Nanobody variants against a DUF192 domain

The surface this nanobody covered ran from a short helix, across exposed strands and loops, to an outlying phenylalanine. It mixed aromatic side chains with backbone groups available for hydrogen bonding, and it carried charges of both signs. It belonged to a DUF192 domain-containing protein from Rhodobacterales.

The target sequence was: MSLKGDWGQADFSVEIADEPDERSLGLMNRPEMPQQAGMLFIYERPQSVSFWMRNTLIPLDMIFIDEDGQVQKVHENAVPLDETPIFGGADILAVLEINGGLASKLGIAEGTLVRHQDLPQDSAAWACE

The starting nanobody was: QVQLQESGGGLVQAGGSLRLSCTTSGFTFSDFIISWFRQAPGEEREFVGAIRSIDGSTDYADSVKGRFTISRDNAKNTFYLQMNSLKTEDTAVYYCARANDLLSRPLNLVWGQGTQVTVSS

All the structures and binding effects here came from computation, and none was measured. Numbering is sequential along each chain and follows no antibody scheme.

In the starting model, the nanobody's CDR3 loop lay along the target's S50, F51 and W52 and reached the helix at S24. The nanobody's framework covered the target's T84, P85 and F87. Every substitution was in the nanobody, and each mutant was built on, and compared with, the best design so far.

We begin with L102R+S104I, both in CDR3. L102 had rested against the target's W52, with a backbone hydrogen bond to R54. S104 had hydrogen-bonded to the target's S24 and, through backbone, to W52. Predicted binding was far weaker, and the model found no reliable placement for the nanobody. An arginine near the target's R54 may have been repelled, and isoleucine lacked serine's hydroxyl, but the two effects could not be separated.

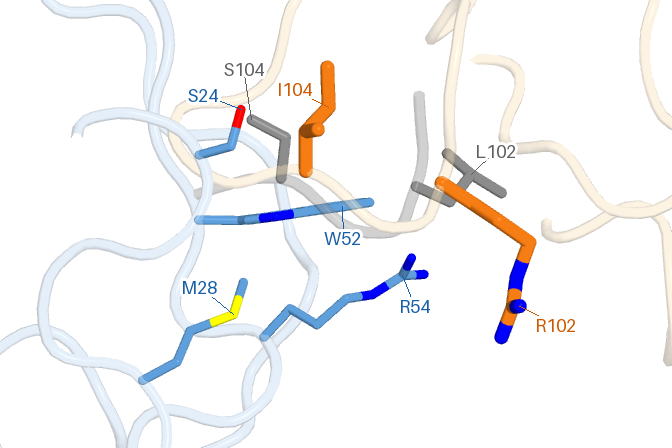
L102R and S104I beside target S24, M28, W52 and R54, with old side chains in gray, new ones in orange and target residues in blue. Dashes in these pictures mark polar contacts in a single prediction; only those that persist from model to model count as bonds in the text.

In D101Y+R105M, D101 had no lasting partner, while R105 had a salt bridge to the target's E97, a hydrogen bond to T56, packing against M28 and F51, and backbone bonds with S24 and W52. This mutant was much less likely to bind, by the model. No dependable complex emerged. Methionine could mimic arginine's greasy stem but not its charged tip, which was a plausible cause.

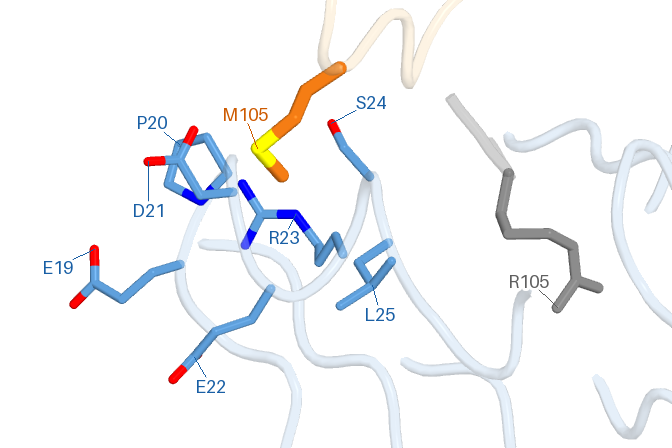
R105M, overlaid on the starting pose, with the target stretch from E19 to L25.

Next came D31N+D55S+L103N+P106N. Neither aspartate had held on to the target, L103 had grazed its S24, M28 and R54, and P106 had leaned on its R23 and F51. Predicted binding was essentially unchanged, so the starting design stayed. N106 kept contact with the target's F51 and traded R23 for a hydrogen bond to Y43, while the nanobody's R105 lost its packing against F51. Gains and losses may have cancelled.

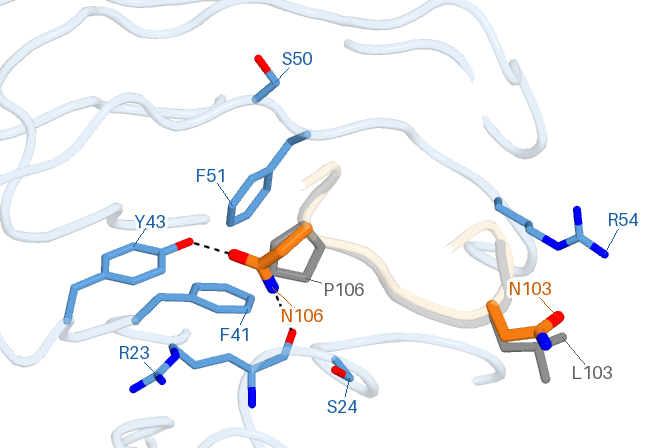
P106N and L103N among target R23, S24, Y43, F51 and R54.

L102R+L107T replaced two leucines that had both touched the target's W52. L107 had also lain against S50, F51 and P85, pairing its backbone with that of S50. The predicted effect was strongly negative, and the new contacts could not be assigned. Polar side chains probably made a poor cover for this largely hydrophobic patch.

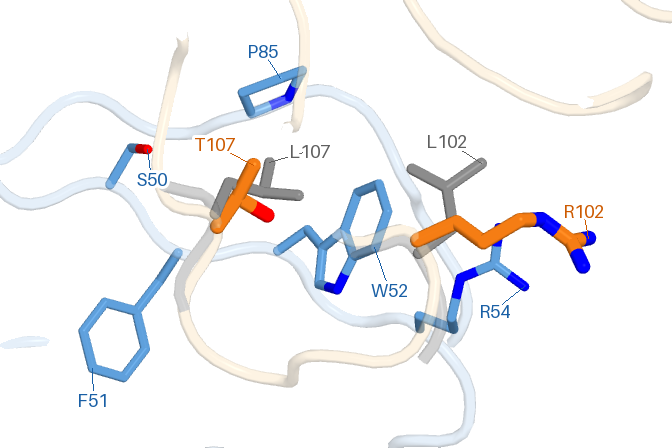
L102R and L107T with target S50, F51, W52, R54 and P85.

The mutant R52Y+L102G+L103V+L109V removed a CDR2 arginine that had sat near the target's like-charged R54. It also shortened L102 over the target's W52, the loosely engaged L103, and L109 over the target's S50. It was predicted to bind far worse, with no trustworthy pose. Any relief of repulsion seemed to be outweighed, perhaps by lost packing and the flexibility that glycine brought to CDR3.

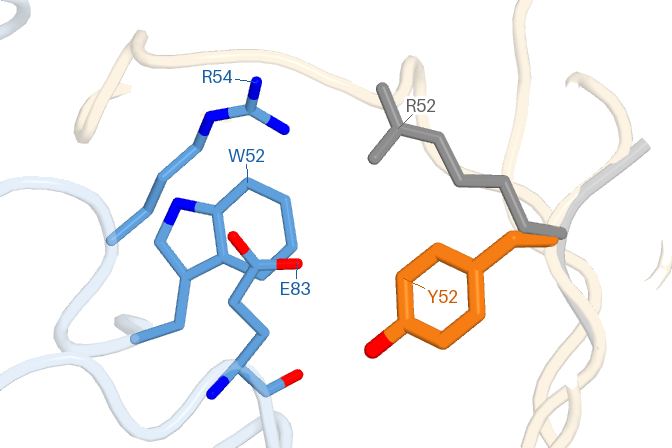
R52Y, overlaid on the starting pose, near target W52, R54 and E83.

L102A+L109N again changed the leucines that had met the target's W52 and S50, respectively. The pair was predicted to weaken binding. A102 kept the backbone bond to the target's R54 but no longer reached W52, and N109 hydrogen-bonded to S50. Elsewhere, the nanobody's W111 gained contact with target S48, and its R105 stopped packing against target F51. The new contacts apparently did not repay the lost hydrophobic cover.

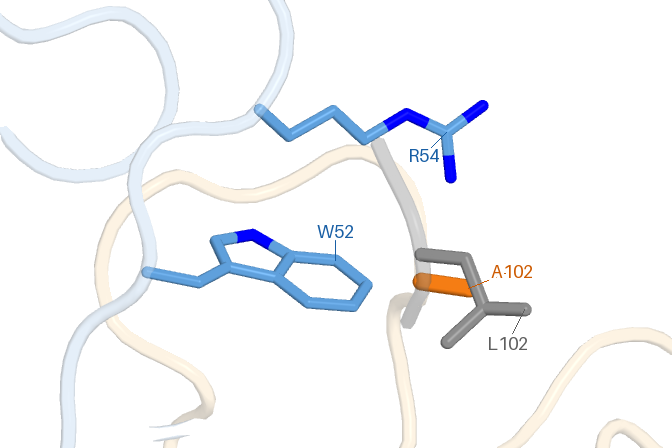
L102A next to target W52 and R54.

With R105T+L107T, threonines replaced the arginine that had reached the target's E97 and the leucine that had nestled among S50, F51, W52 and P85. Predicted binding fell steeply, and the model could not settle on an arrangement. A short, branched threonine was unlikely to span either distance.

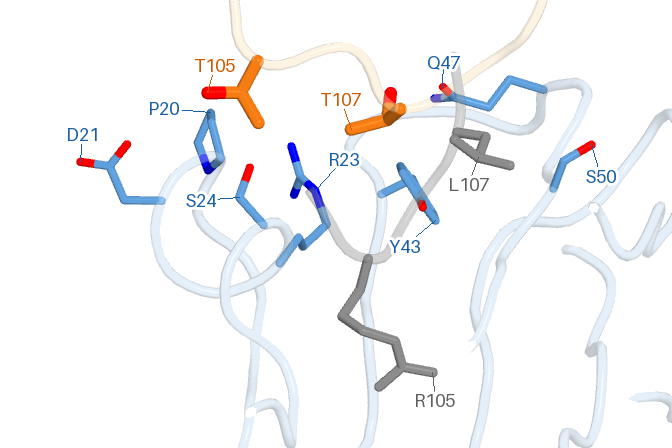
R105T and L107T, overlaid on the starting pose, with target R23, S24, Y43 and S50.

S35G+R52S+L102V+R105S involved all three CDRs. S35 had brushed the target's P85, R52 had neighboured its R54, L102 had covered its W52, and R105 had paired with its E97. By the model, this mutant was far less likely to bind, and its position was uncertain. Every side chain had shrunk, so a combined loss of packing and charge pairing was the simplest reading.

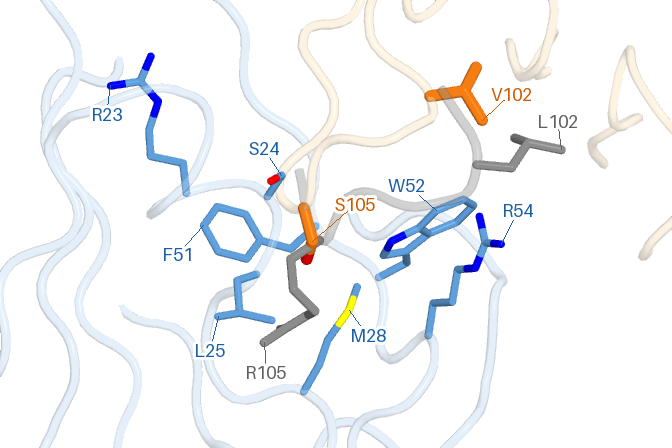
R105S and L102V with target S24, M28, F51, W52 and R54.

In S35N+L109I, the old serine had only skimmed the target's P85, and the old leucine had sat against its S50. The predicted effect was large and negative. There was no reliable structure to explain it. Asparagine may have crowded the base of the loops, or isoleucine's branching may have disturbed CDR3, but both were guesses.

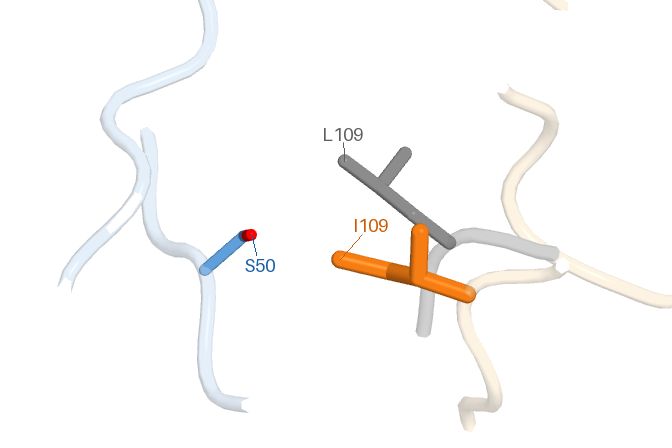
L109I, overlaid on the starting pose, beside target S50.

Then came D59T+D101P+S104R+L107M. D59 had hydrogen-bonded to the target's T84 near the like-charged D82, and D101 had been free of steady contacts. S104 had bonded to the target's S24, and L107 had followed its S50 to W52 stretch. The set was predicted to weaken binding greatly, leaving no credible pose. Proline could have bent CDR3, and arginine may have been too large for the serine's place.

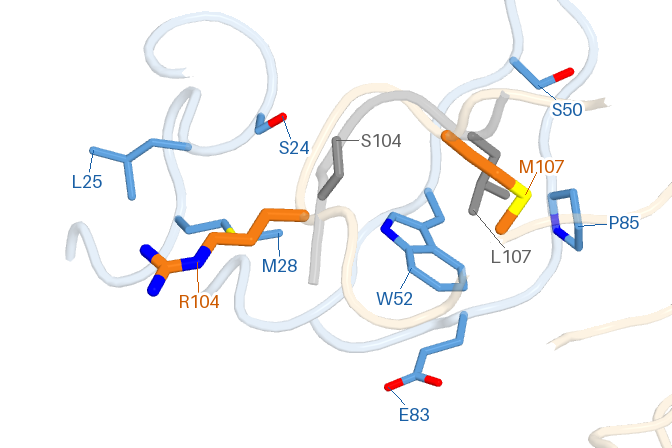
L107M and S104R with target S24, M28, S50, W52 and P85.

R52E+R105E reversed two charges. R52 had been close to the target's positive R54, and R105 had been paired with its negative E97. Predicted binding was weaker. E52 gained a salt bridge to the target's R54 but sat near the acidic E83. E105 kept the backbone pairing and the packing against target M28 and F51, and bonded to the backbone of L27, yet it now faced E97 with the same charge. The nanobody's S104 also lost its hydrogen bond to target S24. Repulsion probably outweighed the new salt bridge.

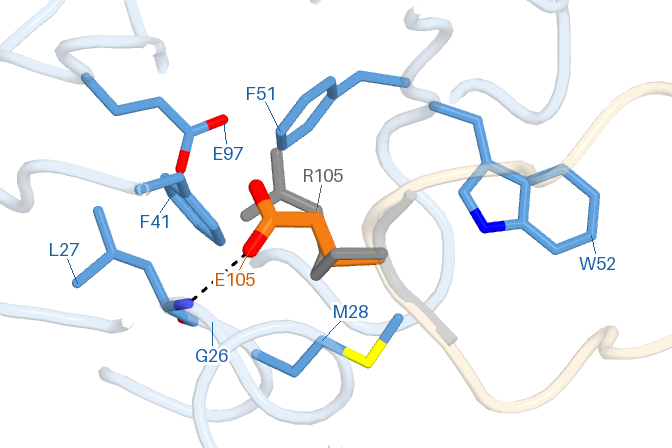
R105E among target L27, M28, F51, W52 and E97.

In D101T+L103W+R105Y+P106D, the first two positions had made little or no contact, R105 had bridged to the target's E97, and P106 had rested on its R23 and F51. This mutant was predicted to bind worse. Y105 packed broadly and hydrogen-bonded to target E97, D106 formed a salt bridge with target R23 and a hydrogen bond with Y43, and T101 and W103 stayed peripheral. However, position 105 had lost its salt bridge and its hydrogen bonds to target W52 and T56. Those particular interactions may have mattered more than added packing.

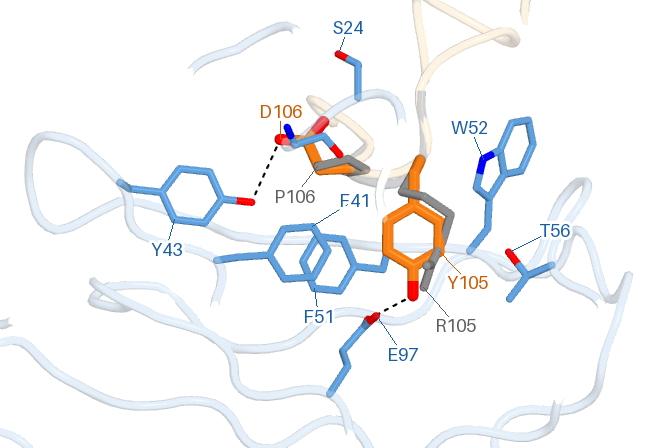
R105Y and P106D with target R23, Y43, F51, W52, T56 and E97.

D55S+L103N changed a CDR2 aspartate with no steady partner and a leucine that had lightly touched the target's S24, M28 and R54. It was predicted to strengthen binding and became the best design so far. The contacts were unchanged and did not explain the gain, although asparagine may have suited an exposed position better than leucine. Both substitutions had appeared in the earlier neutral mutant, which suggested that D31N+P106N had offset their benefit there.

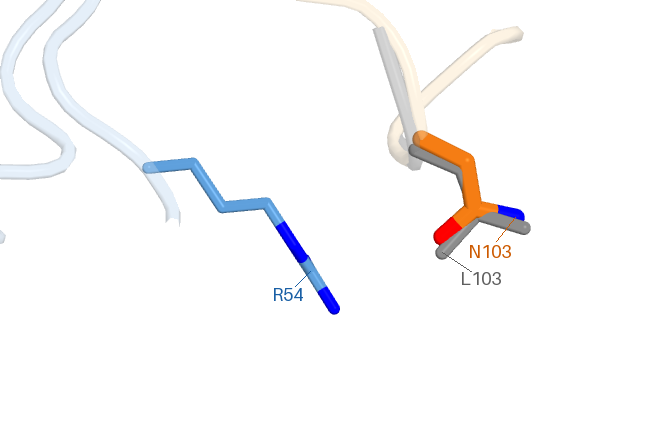
L103N near target R54.

On that background came F32Y+I33L+S53W+N108H. Of the old residues, only I33 in CDR1 had made steady contact, against the target's W52. Predicted binding was stronger, and all four substitutions were carried forward. L33 only skimmed the target's W52 and P85, and the other new residues found no lasting partner. An effect on loop shape was possible, but no single substitution could be credited.

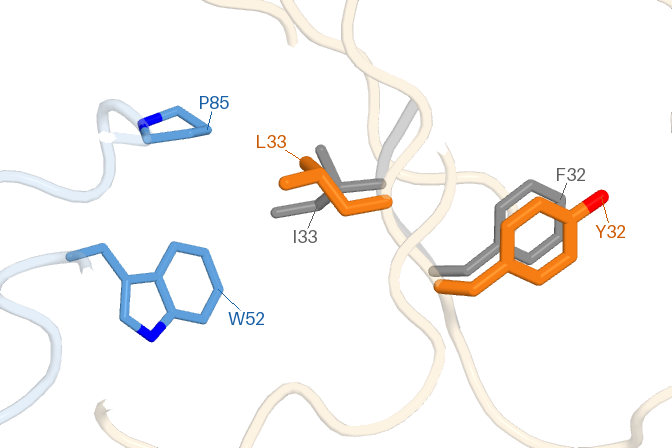
I33L and F32Y with target W52 and P85.

S104M+L107H replaced the serine bonded to the target's S24 and the leucine lying against its S50, W52 and P85. The mutant was predicted to bind far worse than the best design so far, and could not be placed with confidence. Methionine added bulk and removed a hydroxyl, while histidine brought a polar ring to a greasy site. Either might have unseated the loop.

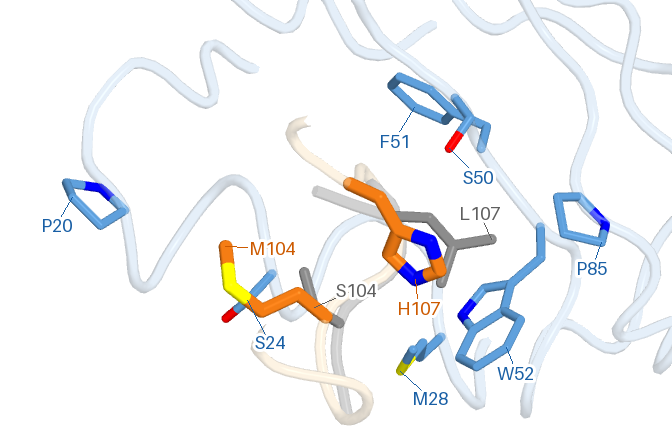
L107H and S104M among target S24, M28, S50, W52 and P85.

In L102Q+R105Y, the old leucine had covered the target's W52, and the old arginine had engaged its E97, T56 and nearby backbone. The predicted effect was strongly negative, with no dependable pose, and the pair was dropped. Tyrosine at 105 had kept a pose earlier, so the polar glutamine may have added to the damage, though the surrounding residues also differed.

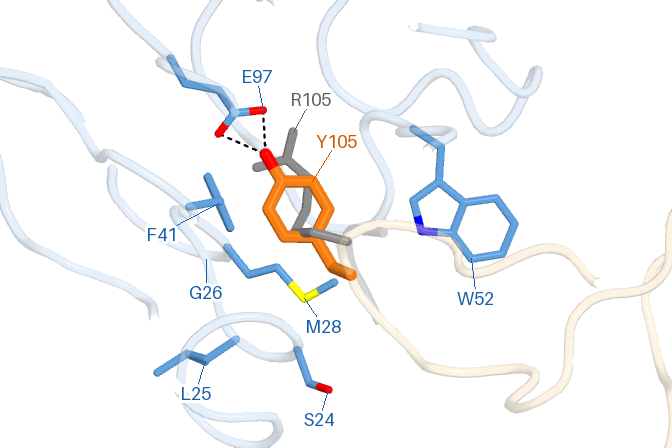
R105Y with target S24, G26, M28, F41, W52 and E97.

W53S+N100D restored the original serine in CDR2 and placed an acid in CDR3. Neither W53 nor N100 had been in steady contact with the target. This mutant was more likely to bind, by the model, and became the best design so far. S53 and D100 had no steady contacts either, so the interface offered no direct explanation. Removing an exposed tryptophan or altering the loop's own interactions might have helped.

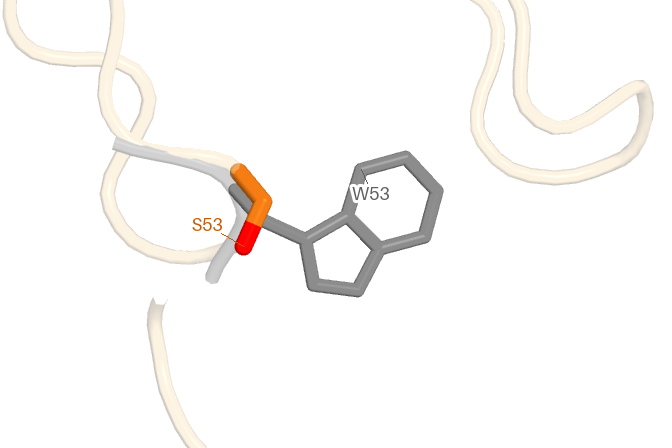
W53S, with no target residue close enough to be drawn.

That design was the best overall. It differed from the start by F32Y+I33L+D55S+N100D+L103N, and it was predicted to bind far better, with a confidently modelled interface.

Its sequence was: QVQLQESGGGLVQAGGSLRLSCTTSGFTFSDYLISWFRQAPGEEREFVGAIRSISGSTDYADSVKGRFTISRDNAKNTFYLQMNSLKTEDTAVYYCARADDLNSRPLHLVWGQGTQVTVSS

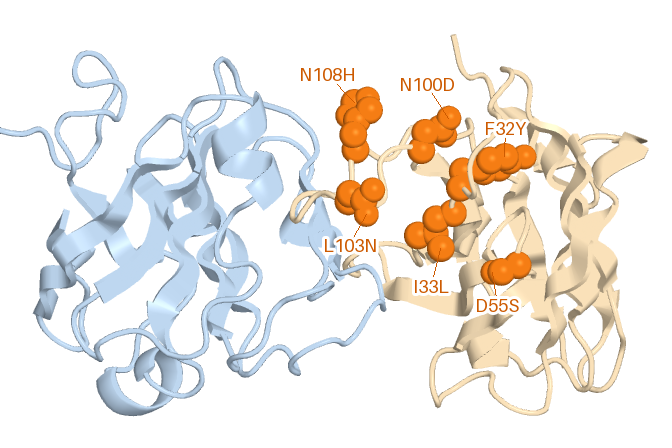
The whole final complex, with the target in pale blue, the nanobody in pale orange and the side chains that differ from the start as orange spheres.

So what did this target want from a binder? The predictions favored a CDR3 whose backbone paired with the target's S24, S50 and W52, with an arginine at 105 long enough to lie along M28 and F51 and reach E97. Around it, they favored leucines at 102 and 107 over the target's W52, a small hydrogen-bonding serine at 104, and leucine at 109 against target S50. Proline at 106 fitted against target R23 and F51, although asparagine was tolerated in one combination.

Outside CDR3, the nanobody's F37, R45 and W111 surrounded the target's F87, and its F47 covered T84 and P85. Its E44 and R52 formed salt bridges with target K73 and E83, and its D59 bonded to T84. The framework positions among these were never varied, so their importance rested on the modelled structure alone.

The predictions disfavored mutants that shrank the central leucines or made them polar, enlarged position 104, or replaced R105, even when new contacts appeared. Because substitutions always came in groups, those preferences were inferred from recurring patterns. The predicted gains came from keeping that core intact and varying the residues at its edge or away from the target.